Scientist: The only tyrosine in the FeoA domain protein from Corynebacterium durum lies on a strand within the site that our 64-residue minibinder covers.

The target is: MGANAHSMDDFPLITVPIGNECVLSPINSDLIAPDIKRRLAELGLRPGVHVSVVQKTSGGGRVIRIHNTRYALDRRTASSIKVHSVKTGGEQ

The starting binder is: PSRKEELIERVRKYGRMVEEKLGGEGPEYFIAISFKRPLQVSEAESISEEELEFLERMLREILQ

Structure prediction before any mutation:
């Protein structure tokens, strides 16, 4: 675990069950160039947005939904995205 | 029609089928995203044949 890995609740998007909601974490992958990260944010893929996982694709990718827009992510992109829980507090 | 024109037509056809499968009303957009750059069906006439082939494959993987 690296020195900056104290994003304690972040986990891979690909582990989120279909139909579940999560929150997009900052994209820190070196595989995604800074100008592409900016372009994704302009398209609505910004840290802190609520994401619903709609479908797993046959190639290992994912379809997600943010508000009223759907995004298809190929396997490599989906594997590089981290998310965290939508916390509702004190539910028991 | 040219190879690119055929690819554009298929991408648009599969795009409509994906929208129908996934449902919804109002402005819904389908965007294929890769490490290289995001691609949208609405951009089909302005992207390369290689990008159209990738987008078509993504759309087919959703339909399968």
């Amino acid at each position: 675990m690296g020195a900056n890995a104290h994003s304690m609740d972040d986990f891979p998007l690909i582990t989120v069950p279909i139909g579940n909601e999560c929150v997009l974490s900052p994209i820190n992958s070196d595989l995604i160039a800074p100008d592409i990260k900016r372009r994704l944010a302009e398209l609505g893929l910004r840290p802190g947005v609520h994401v619903s996982v709609v479908q797993k694709t046959s190639g290992g990718g994912r379809v997600i939904r943010i508000h009223n827009t759907r995004y298809a992510l190929d396997r490599r992109t989906a594997s590089s995205i981290k998310v965290h829980s939508v916390k509702t507090g004190g539910e028991q | 029609p040219s190879r690119k024109e055929e690819l554009i037509e298929r991408v648009r056809k599969y795009g409509r089928m994906v929208e129908e499968k996934l449902g919804g009303e109002g402005p819904e957009y389908f965007i294929a995203i890769s490490f290289k750059r995001p691609l949208q069906v609405s951009e089909a006439e302005s992207i390369s044949e290689e990008e159209l082939e990738f987008l078509e494959r993504m759309l087919r993987e959703i339909l399968q």

Colleague: Every structure and every verdict on binding here is computed, not measured. Each step is compared with the running best.

Scientist: What does P38->D do, in a binder loop?

Colleague: It ranks lower. Proline rests against target R39, L40 and L43. Aspartate forms a salt bridge with R39 but leaves L40, which suggests that the charge pair cannot replace the nonpolar fit.

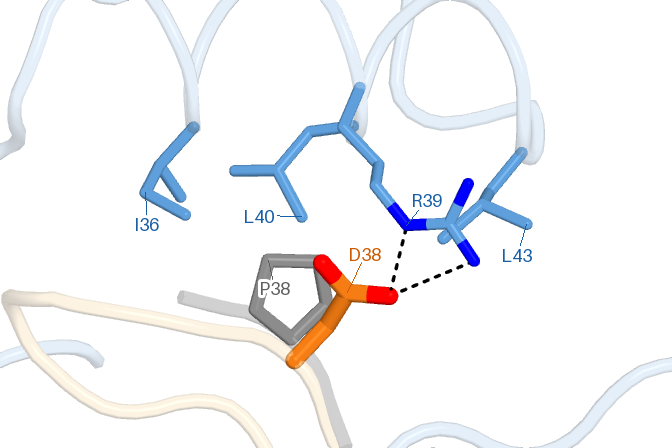
P38->D, with the old side chain gray, the new one orange, and target I36, R39, L40 and L43 blue. Here and below, any dashes link polar atoms that lie close in one sampled model; some don't hold up in repeat predictions, and the text doesn't count them.

Scientist: And P38->G?

Colleague: A large predicted loss. The model no longer places the binder reliably. Glycine removes both the ring's surface and its backbone restraint, and either could matter.

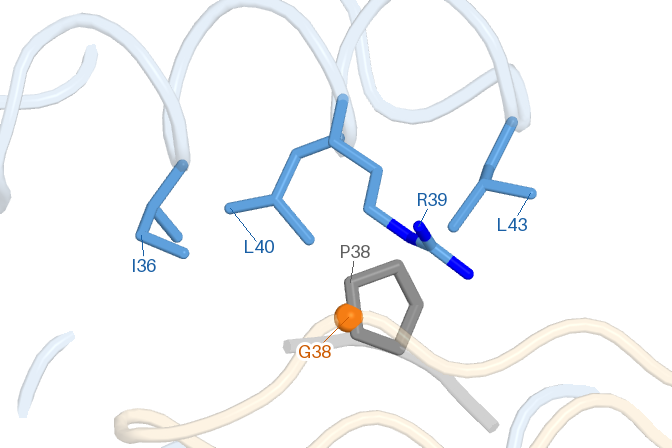
P38->G beside target I36, R39, L40 and L43.

Scientist: What about K21->Y + F35->H, in the first helix and a loop?

Colleague: The pair ranks higher and becomes the running best. Binder position 21 only grazes target Q55 either way. Histidine gives up phenylalanine's contacts with target R76 and T77 and just brushes I36. The pose shifts, bringing binder P27 onto target V63 and A72 and binder E25 into a hydrogen bond with target R70, though other R70 contacts go. Neither substitution can be credited alone.

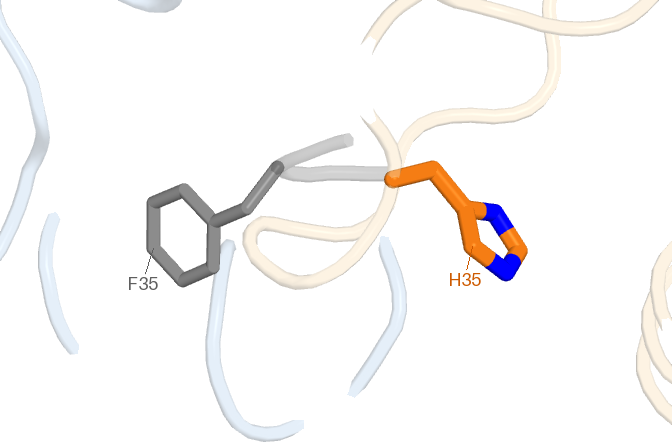
F35->H, with the old binder laid onto the new pose.

Scientist: How does I62->T fare, in the second helix?

Colleague: It is expected to be a weaker binder. The backbone hydrogen bond to target Q55 survives, but the smaller, more polar threonine loses target V63, a likely cause.

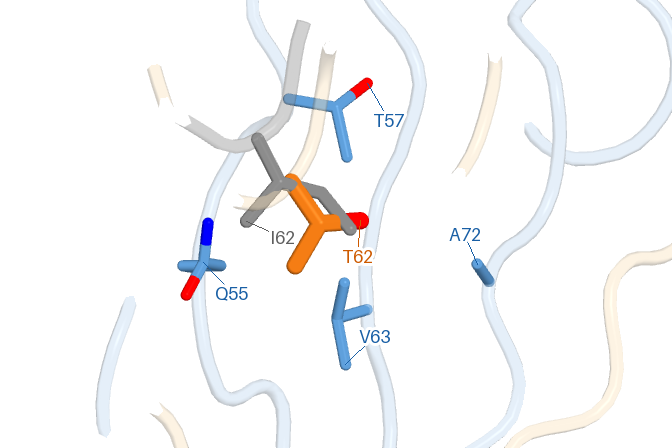
I62->T near target Q55, T57, V63 and A72.

Scientist: And F30->A + I62->T, adding a change in the binder's strand?

Colleague: That ranks far lower. Threonine again misses target V63, and alanine hardly reaches target A72, which the ring covered. Since I62->T alone costs less, binder F30 probably contributes.

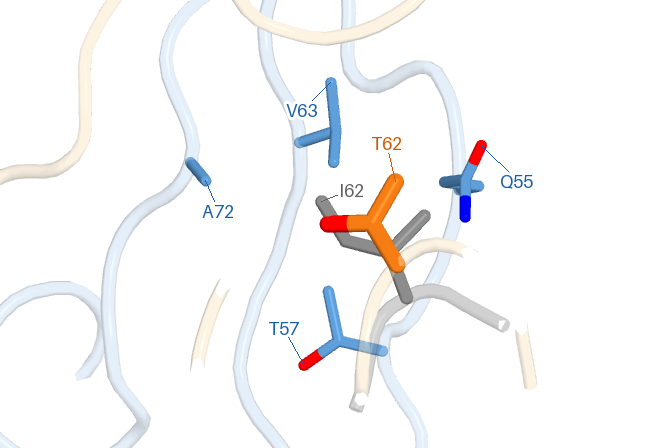
The I62->T part of the pair, with target Q55, V63 and A72.

Scientist: What comes of Y21->K + I33->F?

Colleague: A predicted gain, and both are carried forward. The restored lysine still only skims target Q55. In the loop after the binder's strand, phenylalanine keeps target I32 and T77, leaves R76 and adds L40 and I81. The ring plausibly fills this hydrophobic pocket better, although the step does not separate the substitutions.

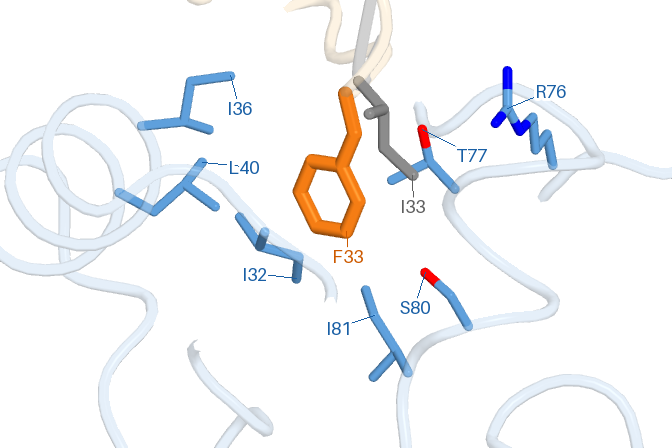
I33->F among target I32, L40, T77 and I81.

Scientist: Take P27->S + M58->F, in the loop before the strand and the second helix.

Colleague: By the model, this is far less likely to bind. Serine trades proline's packing against target V63, R70, Y71 and A72 for a hydrogen bond to the N68 backbone. The pose moves, and binder Y29 leaves target L43 and Y71. Phenylalanine retains methionine's partners, target A72, L73 and D74, so the proline is the likelier cause, but the added bulk may also matter.

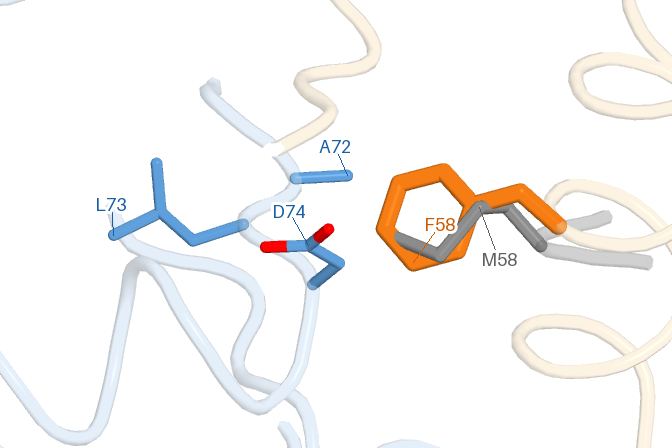
M58->F against target A72, L73 and D74.

Scientist: What of Y29->R + F33->W?

Colleague: It is predicted to be strongly deleterious. Arginine, in the strand, keeps a backbone bond to target R70 but loses tyrosine's packing with L43, T69 and Y71. Tryptophan stays in the pocket, its backbone now bonding to target A72 instead of T77, while binder P27 loses much of its packing. The strand may be sliding out of alignment.

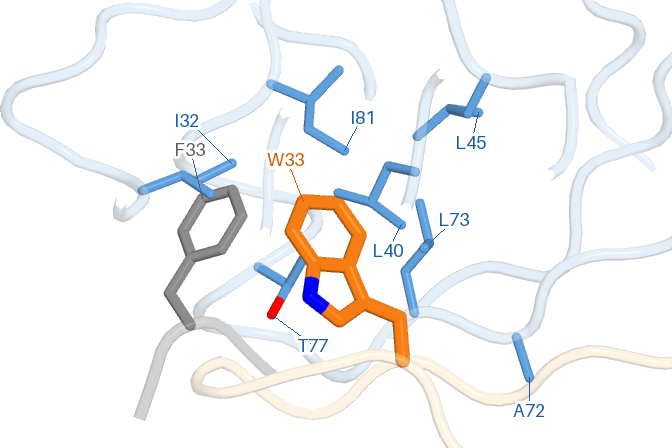
F33->W near target I32, L40, A72 and L73, with the old binder laid onto the new pose.

Scientist: And A32->K, just past the strand?

Colleague: This is expected to be a stronger binder, and it is the new running best. Alanine scarcely reaches target D74, whereas lysine lies against it. Opposite charges may help, though no salt bridge appears. Nearby, binder F33 gains target I27, and binder K36 and P38 engage target I36, suggesting a better-seated loop.

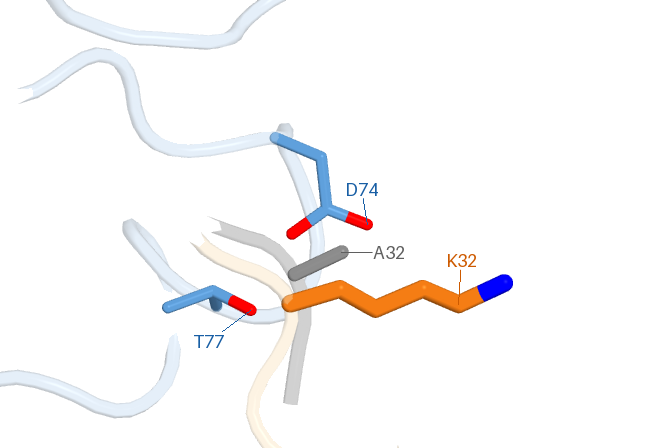
A32->K beside target D74 and T77.

Scientist: How about F33->L + M58->N?

Colleague: The design ranks lower. Leucine holds target I32 and T77 but loses I27, L31, L40 and I81. Asparagine makes only glancing contact where methionine covered target A72, L73 and D74. Either loss of nonpolar surface could be responsible.

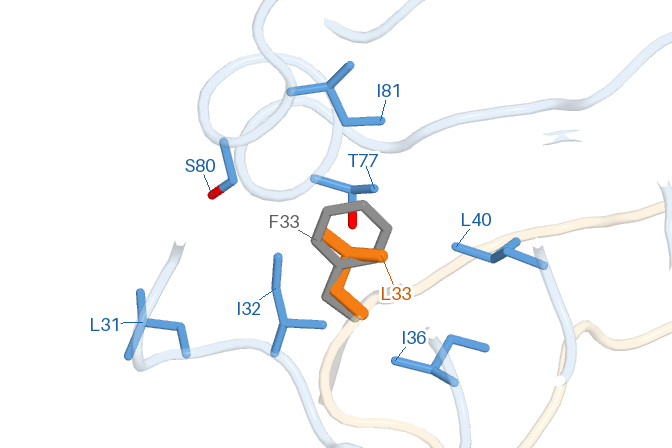
F33->L with target L31, I32, L40, T77 and I81.

Scientist: What happens with F33->P + Q40->S?

Colleague: A predicted loss. Proline touches only target R76 and T77 and, lacking an amide hydrogen, cannot donate a backbone hydrogen bond. Binder loop position 40 has no lasting contact either way, so the vacated pocket is the likelier explanation.

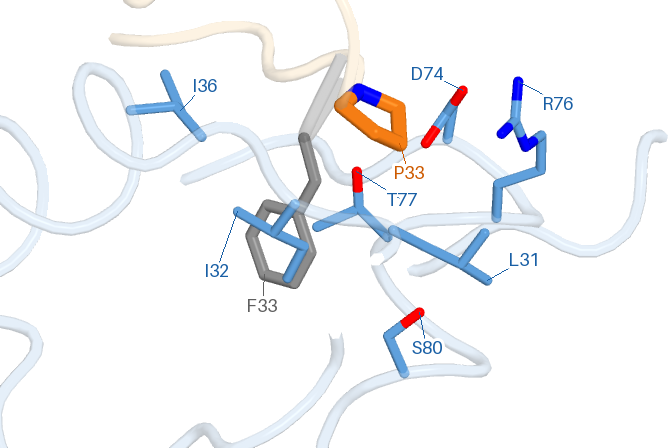
F33->P near target I32, R76 and T77.

Scientist: And F33->V + R57->E?

Colleague: Binding is less likely, by the model. Valine keeps the backbone bond to target T77 but seems too short for the pocket, and binder P38 loses target I36 and L40. Position 57, in the binder's second helix, makes no stable contact with either charge.

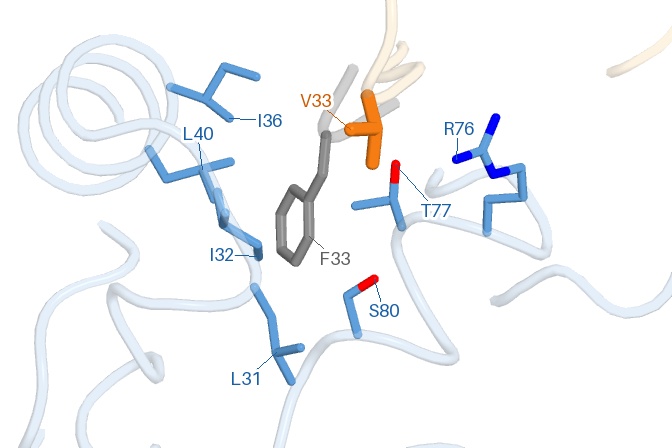
F33->V near target L40, R76 and T77.

Scientist: What about I31->F + K36->F, in the strand and the following loop?

Colleague: Together they are predicted to be deleterious. Binder F31 keeps isoleucine's contacts with target L40, Y71 and L73 and adds L45. Binder F36 leans on target I36 but loses the backbone bond to it. Binder K32 also leaves target D74, and binder F33 leaves target I27, so the extra bulk may unsettle its neighbours.

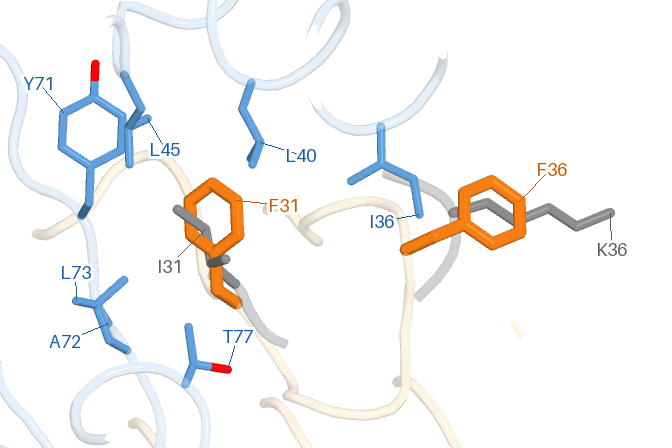
I31->F + K36->F with target I36, L40, L45, Y71 and L73.

Scientist: And I62->K + Q64->L, at the binder's C-terminus?

Colleague: That is expected to be a much weaker binder. Lysine still contacts target Q55 and V63, and position 64 remains at the fringe of target S58. Binder E25 and P27 lose packing with target R70 and V63 respectively, but these modest changes do not explain so large a drop.

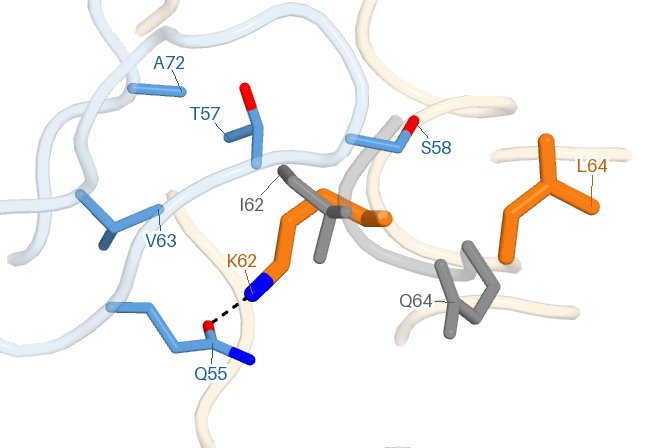
I62->K + Q64->L near target Q55, S58 and V63.

Scientist: What does F33->Q do by itself?

Colleague: It ranks lower. Glutamine adds hydrogen bonds to target S80 and the R76 backbone but loses I27, L40 and I81. Polar bonds at the rim apparently do not make up for filling the pocket.

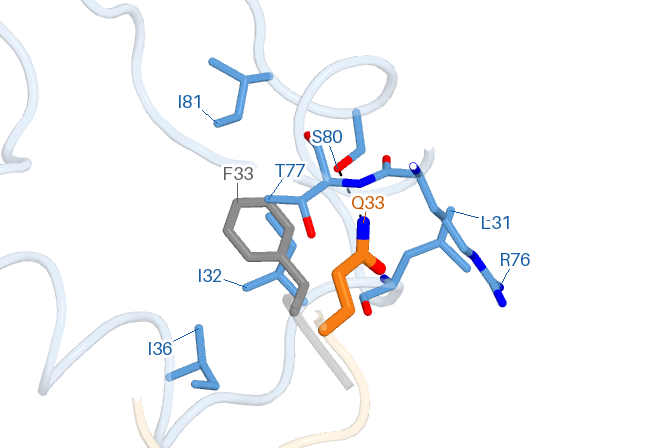
F33->Q among target I32, R76, T77 and S80.

Scientist: How does Y29->I + K36->F compare?

Colleague: The model predicts a loss. Isoleucine preserves the strand's backbone bonds to target R70 and A72 but misses T69. Binder F36 trades the bond to target I36 for packing with I32, L40, T77 and I81, so it may compete with binder F33 for the pocket. Binder I31 meanwhile loses target L40 and Y71.

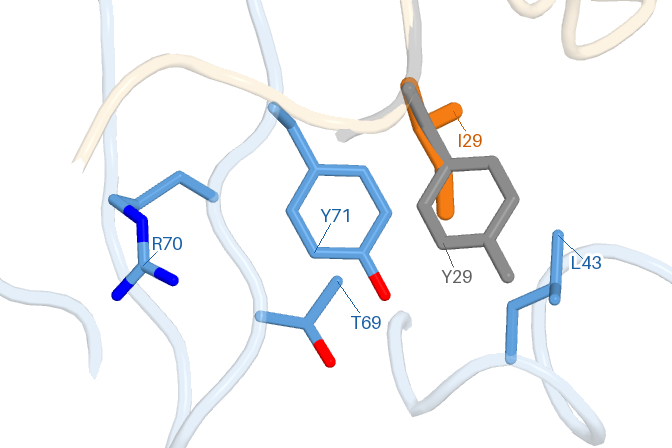
Y29->I beside target L43, T69, R70 and Y71.

Scientist: And F33->W alone?

Colleague: It is predicted to be deleterious. Here tryptophan contacts only target R76 and T77, and binder P38 loses target L40. The larger ring probably cannot enter the pocket without moving the strand, as it appears to do alongside Y29->R.

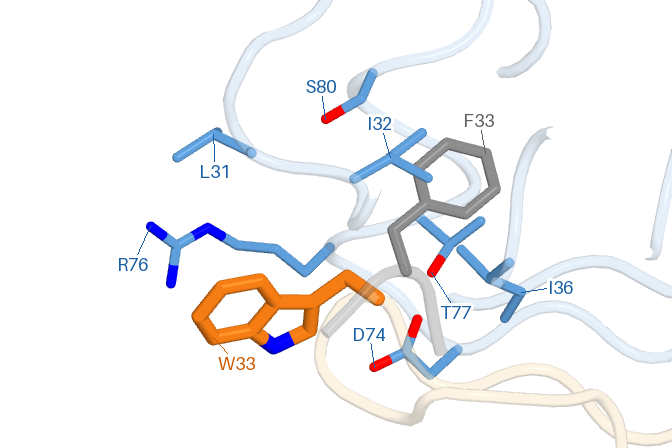
F33->W near target I32, R76 and T77.

Scientist: What about K32->N + F33->T?

Colleague: A weaker binder is expected. Asparagine hydrogen-bonds to target D74 where lysine packed, but threonine retains only target L31 and T77 of the ring's partners. That fits the other small residues tried there, though the pair is not separated.

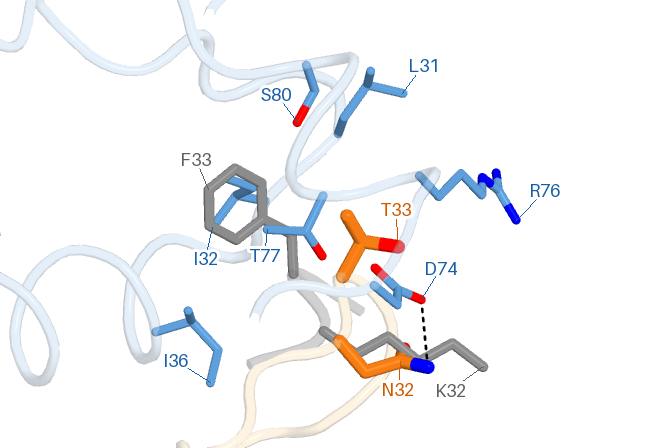
K32->N + F33->T with target L31, D74 and T77.

Scientist: And E25->K + P27->E, in the loop before the strand?

Colleague: It ranks far lower. Lysine replaces the salt bridge to target R70 with a like charge, and glutamate loses proline's packing around target V63 and Y71. Neither new residue holds a contact, the pose shifts, and binder Y29 comes away from target L43, T69 and Y71.

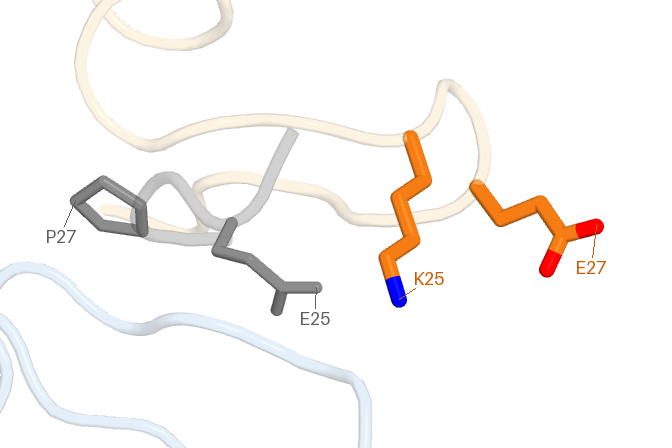
E25->K + P27->E, with the old binder laid onto the new pose.

Scientist: Which design is best overall?

Colleague: The one carrying A32->K + I33->F + F35->H, which ranks far higher than the start and has a confidently predicted interface.

Its sequence is: PSRKEELIERVRKYGRMVEEKLGGEGPEYFIKFSHKRPLQVSEAESISEEELEFLERMLREILQ

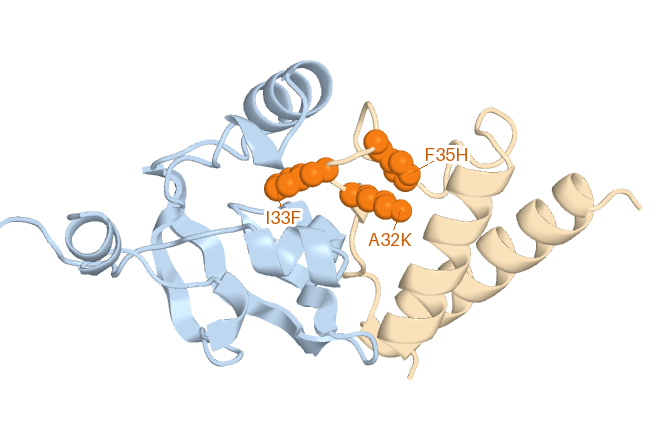
The final complex, target pale blue and binder pale orange, with side chains that differ from the start as orange spheres.

Scientist: So what does this target want from a binder?

Colleague: The predictions favor a strand whose backbone pairs with target R70, A72 and D74, with aromatic binder Y29 and F30 and branched I31 packing alongside. Before the strand, they favor an acid at binder position 25 facing target R70, and proline at 27. After it, they favor lysine at 32 beside target D74, phenylalanine at 33 in the pocket around target I32, L40 and I81, and proline at 38 against the target helix. Nonpolar binder M58 and I62 cover target L73 and V63.

They disfavor smaller, polar or bulkier replacements for binder F33, losing either of those prolines, extra rings crowding that region, and polar residues at binder position 62. In these models, a new hydrogen bond or salt bridge generally fails to repay lost hydrophobic packing.